# Side-chain swaps in a nanobody against a DUF4376 protein

A site that mixes greasy, polar and charged groups poses a double problem: a binder must cover the nonpolar surface while finding partners for the polar atoms it takes out of water. Here that site lies on a DUF4376 domain-containing protein from Pseudomonadota, and the binder is a nanobody.

Target sequence: MGENQTKRHNNLRGGVYVKSIGKWFHSNDESRQQYTFLRTLDTLPPNLMWKTMDNSFVQLTKAILDELSLQLFLDEQADFTNAERHKAQMEQAESPLDYDFSDGWTETFAEVTDE

Starting nanobody: QVQLQESGGGLVQAGGSLRLSCTTSGFTFSSYTMSWFRQAPGEEREFVGAIDGSTGSADYADSVKGRFTISRDNAKNTFYLQMNSLKTEDTAVYYCARPRERGLVNGADVWGQGTQVTVSS

This is the structural model for those sequences.
């Protein structure tokens, strides 16, 4: 996997921000699998609690799951577009081996918490 | 080997209080979320509450909020469930559990054996 694809892959797993409640949710593959499963349920179990990336607890609702899933999609679209932009720019660069892939990616939890 | 052991169950009058203990071994307690569940006869196991071992942040099922408190003593590898204002509906076997380290805390990979709490009217 090239540097561009590795950045995209890791960035999409660095958390997803749910604006309505101001919390970052995990976006690793196992968490995504749980969100997808939970969205298939007609009624969520009561007291369904999720430990968010800042180690606080949030009661999951269908509304939160829907917002979370939409934001995951938007982040994926944005990072895909950024990866394609970098690819095109690197192919036109005089020194492609020195191309800087660092800008334009969606935010991650680590970046916004000054880690 | 990861192990969880509950203690402190018993018979208590409605309106009374009881404190359960969960002693843990085989893992670094402060790196995990720990949870309490309960199961009444003929019912499915029900989430009661959870605590983050590192921060001490806790939250609870709606039916016990304001009455139950989860706390921890990292030096003793023990966490507690303080139950106040007990109701007959709180009668159940109480389990401590270690949920998966990420996200959802309503399931668990490791369970204790359970301790009976009986609330009489």
């Amino acid at each position: 996997m090239g540097e561009n694809q590795t950045k995209r892959h890791n960035n999409l797993r660095g958390g997803v921000y749910v604006k309505s409640i101001g919390k970052w949710f995990h976006s690793n593959d196992e968490s995504r699998q749980q969100y997808t499963f939970l969205r298939t349920l007609d009624t969520l179990p009561p007291n369904l609690m999720w430990k968010t990336m800042d180690n606080s607890f949030v009661q999951l609702t269908k509304a939160i799951l829907d917002e979370l899933s939409l934001q995951l999609f938007l982040d994926e679209q944005a990072d895909f577009t950024n990866a394609e932009r970098h690819k095109a720019q690197m192919e036109q660069a005089e020194s492609p081996l020195d191309y800087d892939f660092s800008d334009g990616w969606t935010e991650t939890f680590a970046e916004v918490t000054d880690e | 080997q990861v192990q969880l052991q509950e203690s402190g169950g018993g018979l208590v009058q409605a309106g009374g209080s009881l404190r359960l203990s969960c002693t843990t071994s085989g893992f670094t307690f402060s790196s995990y979320t720990m949870s309490w569940f309960r199961q009444a006869p003929g019912e499915e196991r029900e989430f009661v509450g959870a605590i983050d071992g590192s921060t001490g942040s806790a939250d609870y099922a709606d039916s016990v909020k304001g009455r139950f408190t989860i706390s921890r003593d990292n030096a003793k590898n023990t966490f507690y469930l303080q139950m106040n204002s007990l109701k007959t509906e709180d009668t159940a076997v109480y389990y401590c559990a270690r949920p998966r380290e990420r996200g959802l805390v309503n399931g668990a990979d490791v369970w204790g054996q359970g301790t009976q709490v009986t609330v009489s009217s």

All structures and outcomes come from comparing computed models of the complex, and none is measured. Each variant carries one swap in the template, the best design so far, and only an improvement is carried forward. Numbering is sequential along each chain and follows no antibody scheme.

## E101->T

Does E101->T make the nanobody a weaker binder? Yes, it is predicted to be far weaker. In the template, E101 of CDR3 has no steady contact with the target, and the variant cannot be placed reliably, so the contacts do not explain the loss.

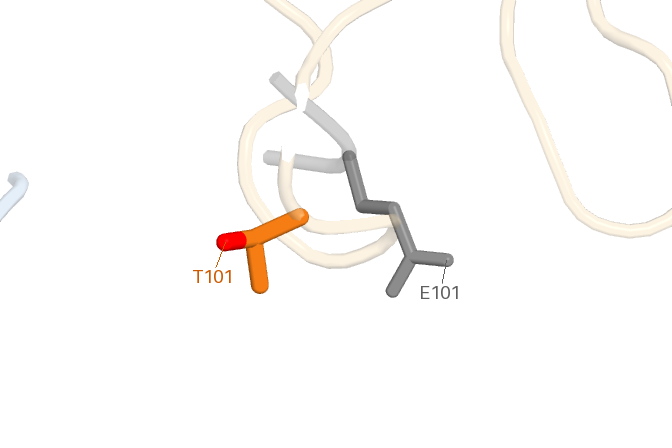
E101->T overlaid on the template's pose, with the old side chain gray and the new one orange; target residues, blue in close-ups, are too distant to appear. Only one of the repeated predictions is pictured each time, with dashes for its possible hydrogen bonds; the discussion ignores those that don't recur across predictions.

## L104->P

Does L104->P do anything to binding? Yes, it greatly weakens predicted binding. L104 of CDR3 rests against target L48 and W50, while the variant finds no dependable fit. Proline probably gives up that hydrophobic reach and may also distort the loop.

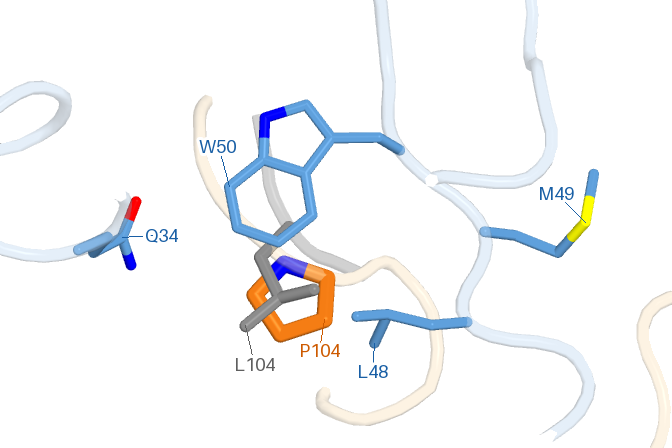
L104->P with target Q34, L48, M49 and W50.

## N106->F

Would the N106->F variant bind more weakly than the template, or more strongly? Far more weakly, by prediction. N106 of CDR3 hydrogen-bonds to the backbone of target N47 and M49 and touches target L48. The variant's placement is uncertain, but a phenyl ring cannot make those bonds, which is a likely cause.

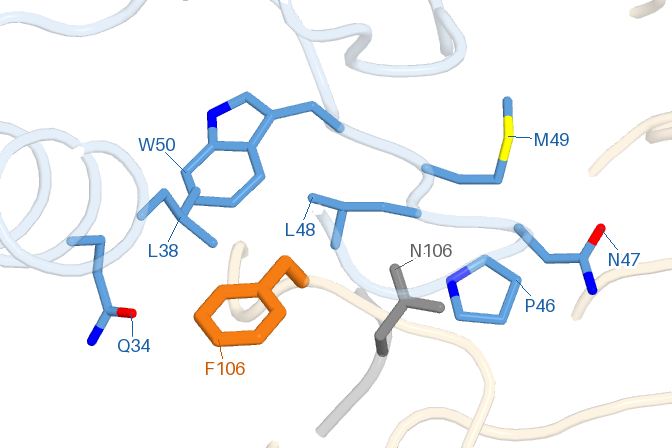
N106->F with target Q34, L38 and P46 through W50.

## A58->G

How does the A58->G variant compare with the template? It is expected to bind more weakly. A58 of CDR2 only grazes target F57, and the variant has no clear binding position. So faint a contact explains little, though glycine may loosen the backbone.

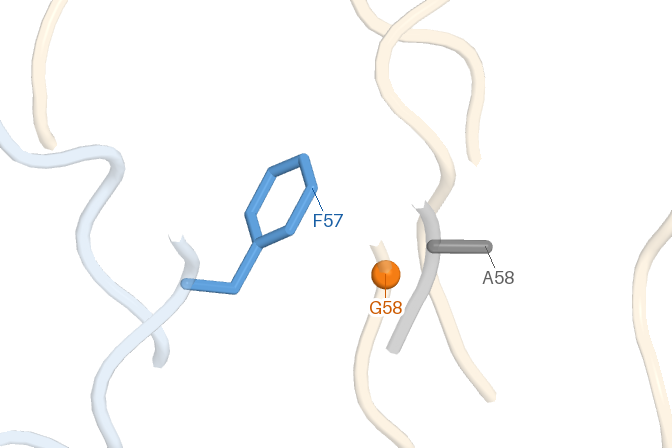
A58->G with target F57.

## D59->Y

Is the nanobody a weaker binder with D59->Y? Yes, it is modelled as weaker. D59 of CDR2 lies against target M49 and F57. An aromatic ring might seem to suit those neighbours, yet no convincing complex emerges, perhaps because tyrosine needs more room.

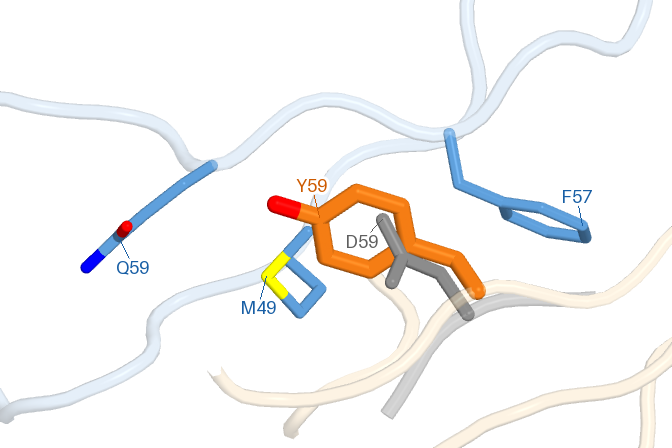
D59->Y with target M49, F57 and Q59.

## T33->Q

Does T33->Q affect binding at all? Yes, computed binding falls sharply. T33 of CDR1 hydrogen-bonds to target K51 and leans on target F57. The variant's contacts are uncertain; glutamine is also polar, but may be too long to do both jobs.

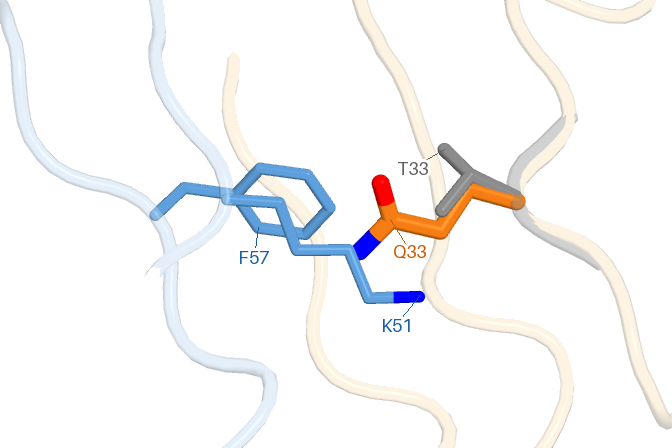
T33->Q overlaid on the template's pose, with target K51 and F57.

## T33->G

Would T33->G weaken or strengthen binding? It is predicted to weaken it greatly, leaving no trustworthy arrangement. Glycine has no side chain to replace threonine's contacts with target K51 and F57, which suggests that being small is not enough here.

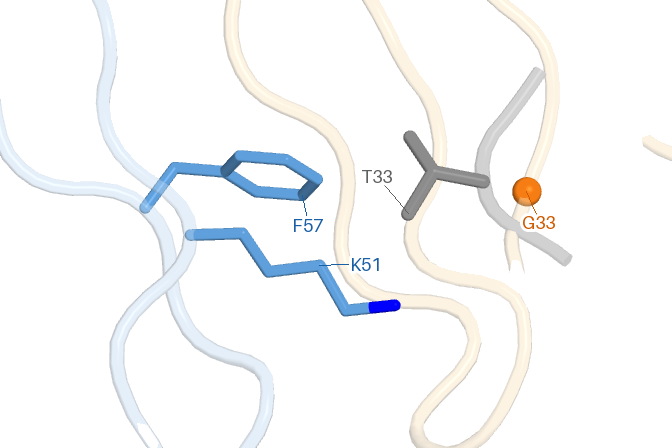
T33->G overlaid on the template's pose, with target K51 and F57.

## S57->N

How does the S57->N variant bind relative to the template? It is predicted to bind more tightly, and becomes the template. S57 of CDR2 merely brushes target N55, S56 and F57, whereas asparagine hydrogen-bonds to the backbone of target N55. Its amide plausibly spans a gap that serine cannot. Binder D52 also gains contact with target F57.

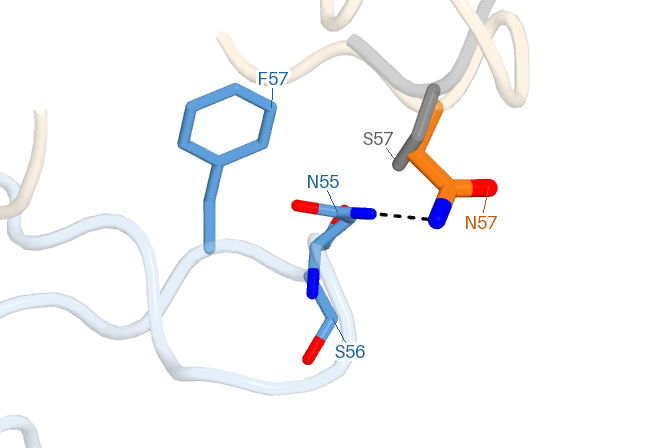
S57->N with target N55, S56 and F57.

## E101->T alongside N57

With N57 in the template, does E101->T make a weaker binder? Yes, a far weaker one in the model. Binder E101 still lacks a steady target partner, and the variant's position is unresolved, so the contacts again offer no reason.

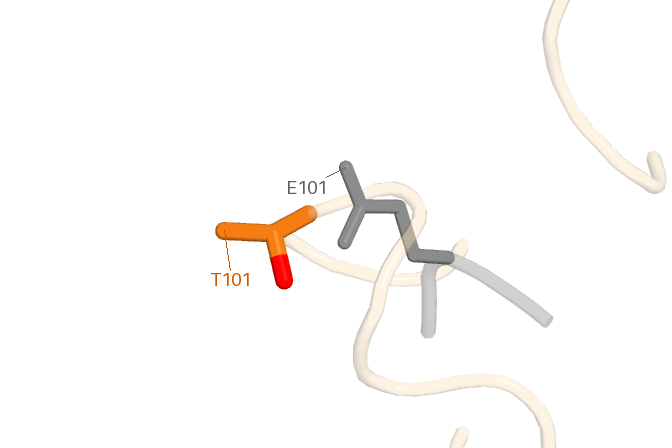
E101->T overlaid on the template's pose, with no target residue near enough to draw.

## T33->K

Does T33->K make any difference? Yes, expected binding is much weaker. Threonine's contacts with target K51 and F57 give way to an uncertain fit. Lysine is probably too long for this spot, and would also bring a positive charge near target K51.

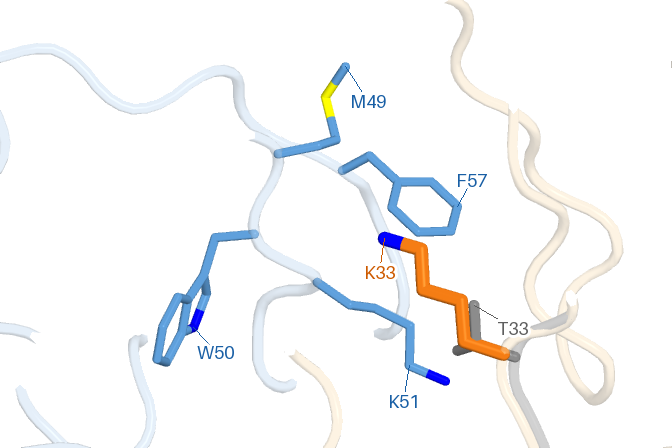
T33->K overlaid on the template's pose, with target M49, W50, K51 and F57.

## G107->E

Would the G107->E variant be the weaker binder or the stronger? The stronger, by prediction, so E107 joins N57 in the template. Neither glycine nor glutamate at this CDR3 position touches the target steadily, leaving the gain unexplained by contacts. Replacing a flexible glycine may help the loop hold its shape.

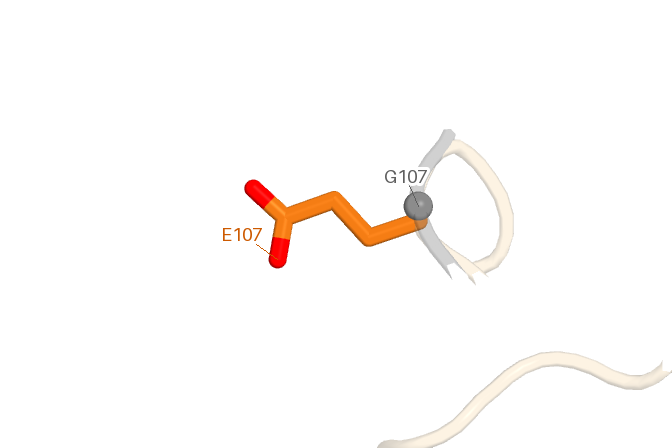
G107->E, with no target residue near enough to draw.

## D52->E

How does binding with D52->E compare with the template's? It is computed to be far weaker. Both acids at this CDR2 position form a salt bridge with target K51 and sit against target N55 and F57. The variant even adds a salt bridge from binder R100 to target E30 and a backbone hydrogen bond from binder E101 to target K51.

However, binder N57 loses its bond to the backbone of target N55. The longer acid may push CDR2 out of position, at a cost the new contacts do not repay.

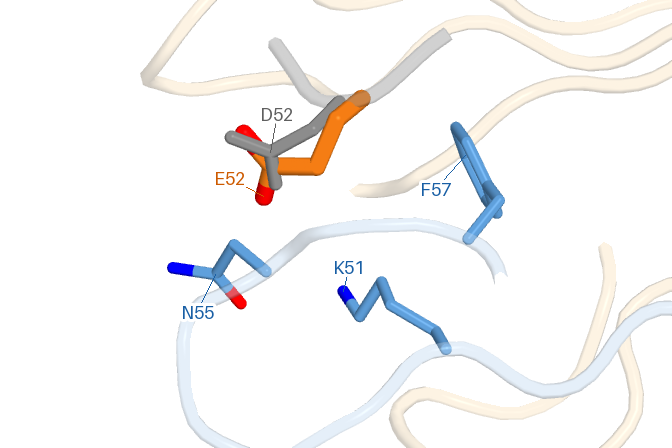
D52->E with target K51, N55 and F57.

## T33->W

Does T33->W leave the nanobody a weaker binder? Yes, much weaker in prediction, with no reliable placement. Tryptophan could in principle stack on target F57, but it probably overfills the space where threonine meets that ring and bonds to target K51.

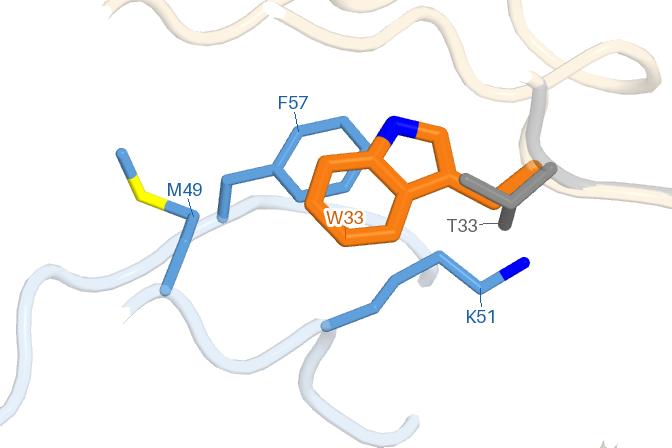
T33->W overlaid on the template's pose, with target M49, K51 and F57.

## G103->H

Does G103->H change binding at all? Yes, modelled binding drops steeply. G103 of CDR3 makes a backbone-to-backbone hydrogen bond with target K51, and the variant has no well-defined fit. Histidine has the same backbone groups, so crowding or a changed loop shape is the likelier problem.

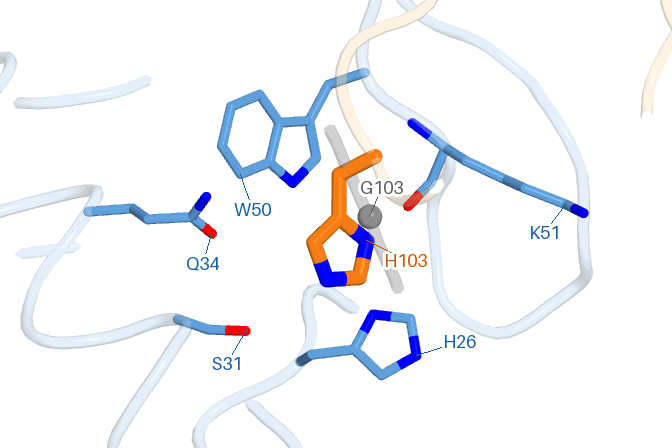
G103->H with target H26, S31, Q34, W50 and K51.

## E101->T alongside N57 and E107

In a template carrying N57 and E107, would E101->T weaken or strengthen binding? It is predicted to strengthen it, and the swap is kept. Binder E101 now skims target E30, while threonine settles against that residue and hydrogen-bonds to target Q34. Binder R100 gains a salt bridge with target E30, and binder D52 adds packing against target K51.

Removing a negative charge near target E30 may let CDR3 approach this helix. The same swap fares far worse in both templates that lack E107, so its benefit appears to depend on that residue.

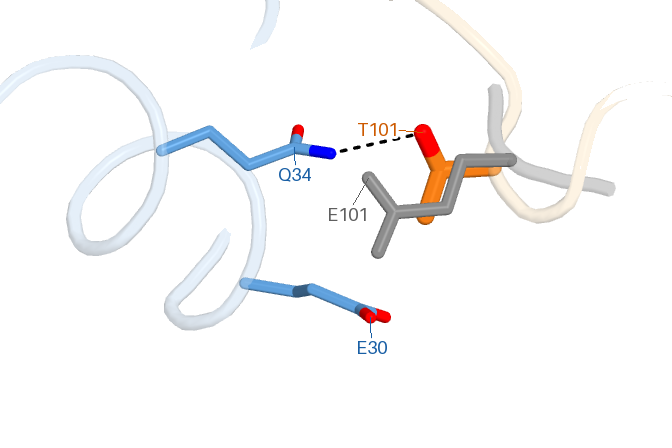
E101->T with target E30 and Q34.

## N106->H

How does the N106->H variant compare with the template? It is expected to bind far more weakly, and its position is unclear. Histidine can form hydrogen bonds, but like phenylalanine it brings a ring that probably cannot match asparagine's fit to the backbone of target N47 and M49.

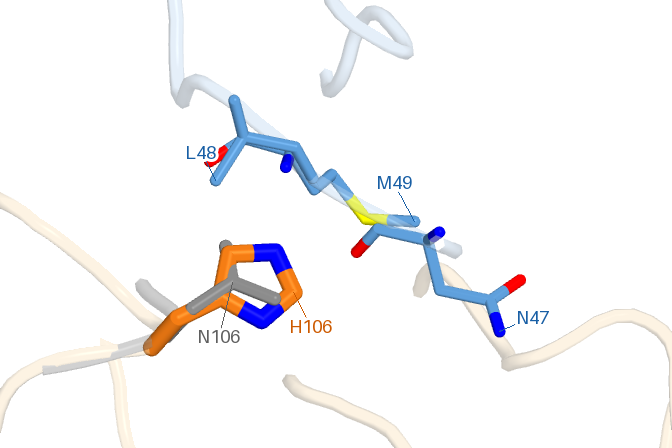
N106->H overlaid on the template's pose, with target N47, L48 and M49.

## L104->T

Is the nanobody a weaker binder after L104->T? Yes, it is computed to be far weaker. In this template leucine contacts target Q34 as well as L48 and W50, whereas the variant yields no dependable complex. Threonine, like proline, is probably too short to cover this largely nonpolar patch.

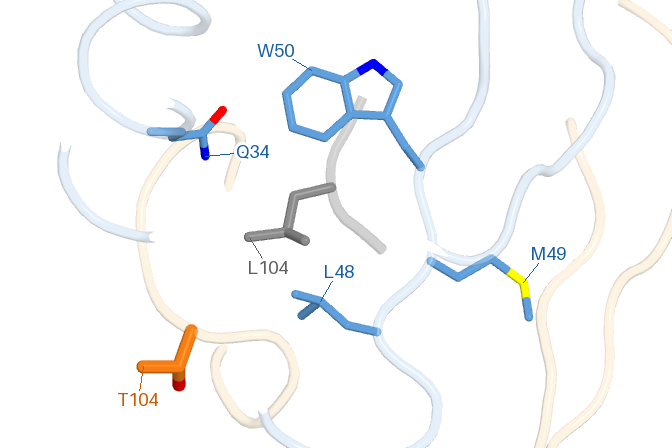
L104->T overlaid on the template's pose, with target Q34, L48, M49 and W50.

## A50->S

Does A50->S do anything to binding? Yes, it weakens predicted binding greatly. The methyl group of A50 in CDR2 sits against target F57, and the variant cannot be positioned with certainty. Serine's hydroxyl may be costly to bury beside that ring.

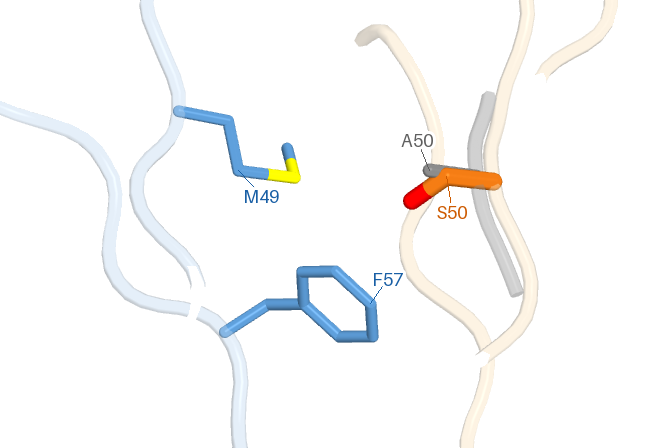
A50->S overlaid on the template's pose, with target M49 and F57.

## The resulting design

The best design carries S57->N, G107->E and E101->T. It is predicted to bind far better than the start, with a confidently modelled interface.

Final nanobody: QVQLQESGGGLVQAGGSLRLSCTTSGFTFSSYTMSWFRQAPGEEREFVGAIDGSTGNADYADSVKGRFTISRDNAKNTFYLQMNSLKTEDTAVYYCARPRTRGLVNEADVWGQGTQVTVSS

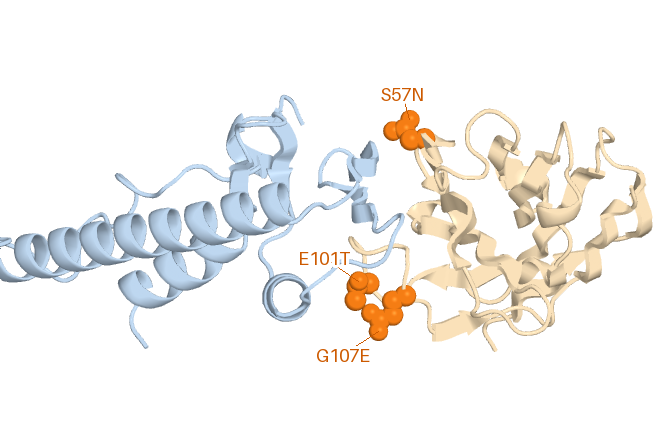
The whole final complex, with the target pale blue, the binder pale orange and the side chains that differ from the start as orange spheres.

## What this target wants from a binder

The predictions favor a CDR3 that bonds to the target's backbone: binder G103 to target K51, binder V105 to target M49, and the amide of binder N106 to target N47 and M49. Binder position 104 does best with a hydrophobic leucine over target L48 and W50. Near the target helix, they favor binder R100 and T101 against target E30 and Q34, with threonine preferred only when binder E107 is present.

Around target K51, N55 and F57, the models prefer compact, closely matched binder side chains: threonine at 33, nonpolar alanine at 50, the shorter acid at 52, an amide at 57, alanine at 58 and aspartate at 59. The binder's framework residues F47, A61 and D62 also contact the target, but no variant tests them.

The predictions argue against rings at binder positions 33, 59, 103 and 106, glycine at 33 or 58, longer side chains at 33 or 52, shorter ones at 104, and a hydroxyl at 50.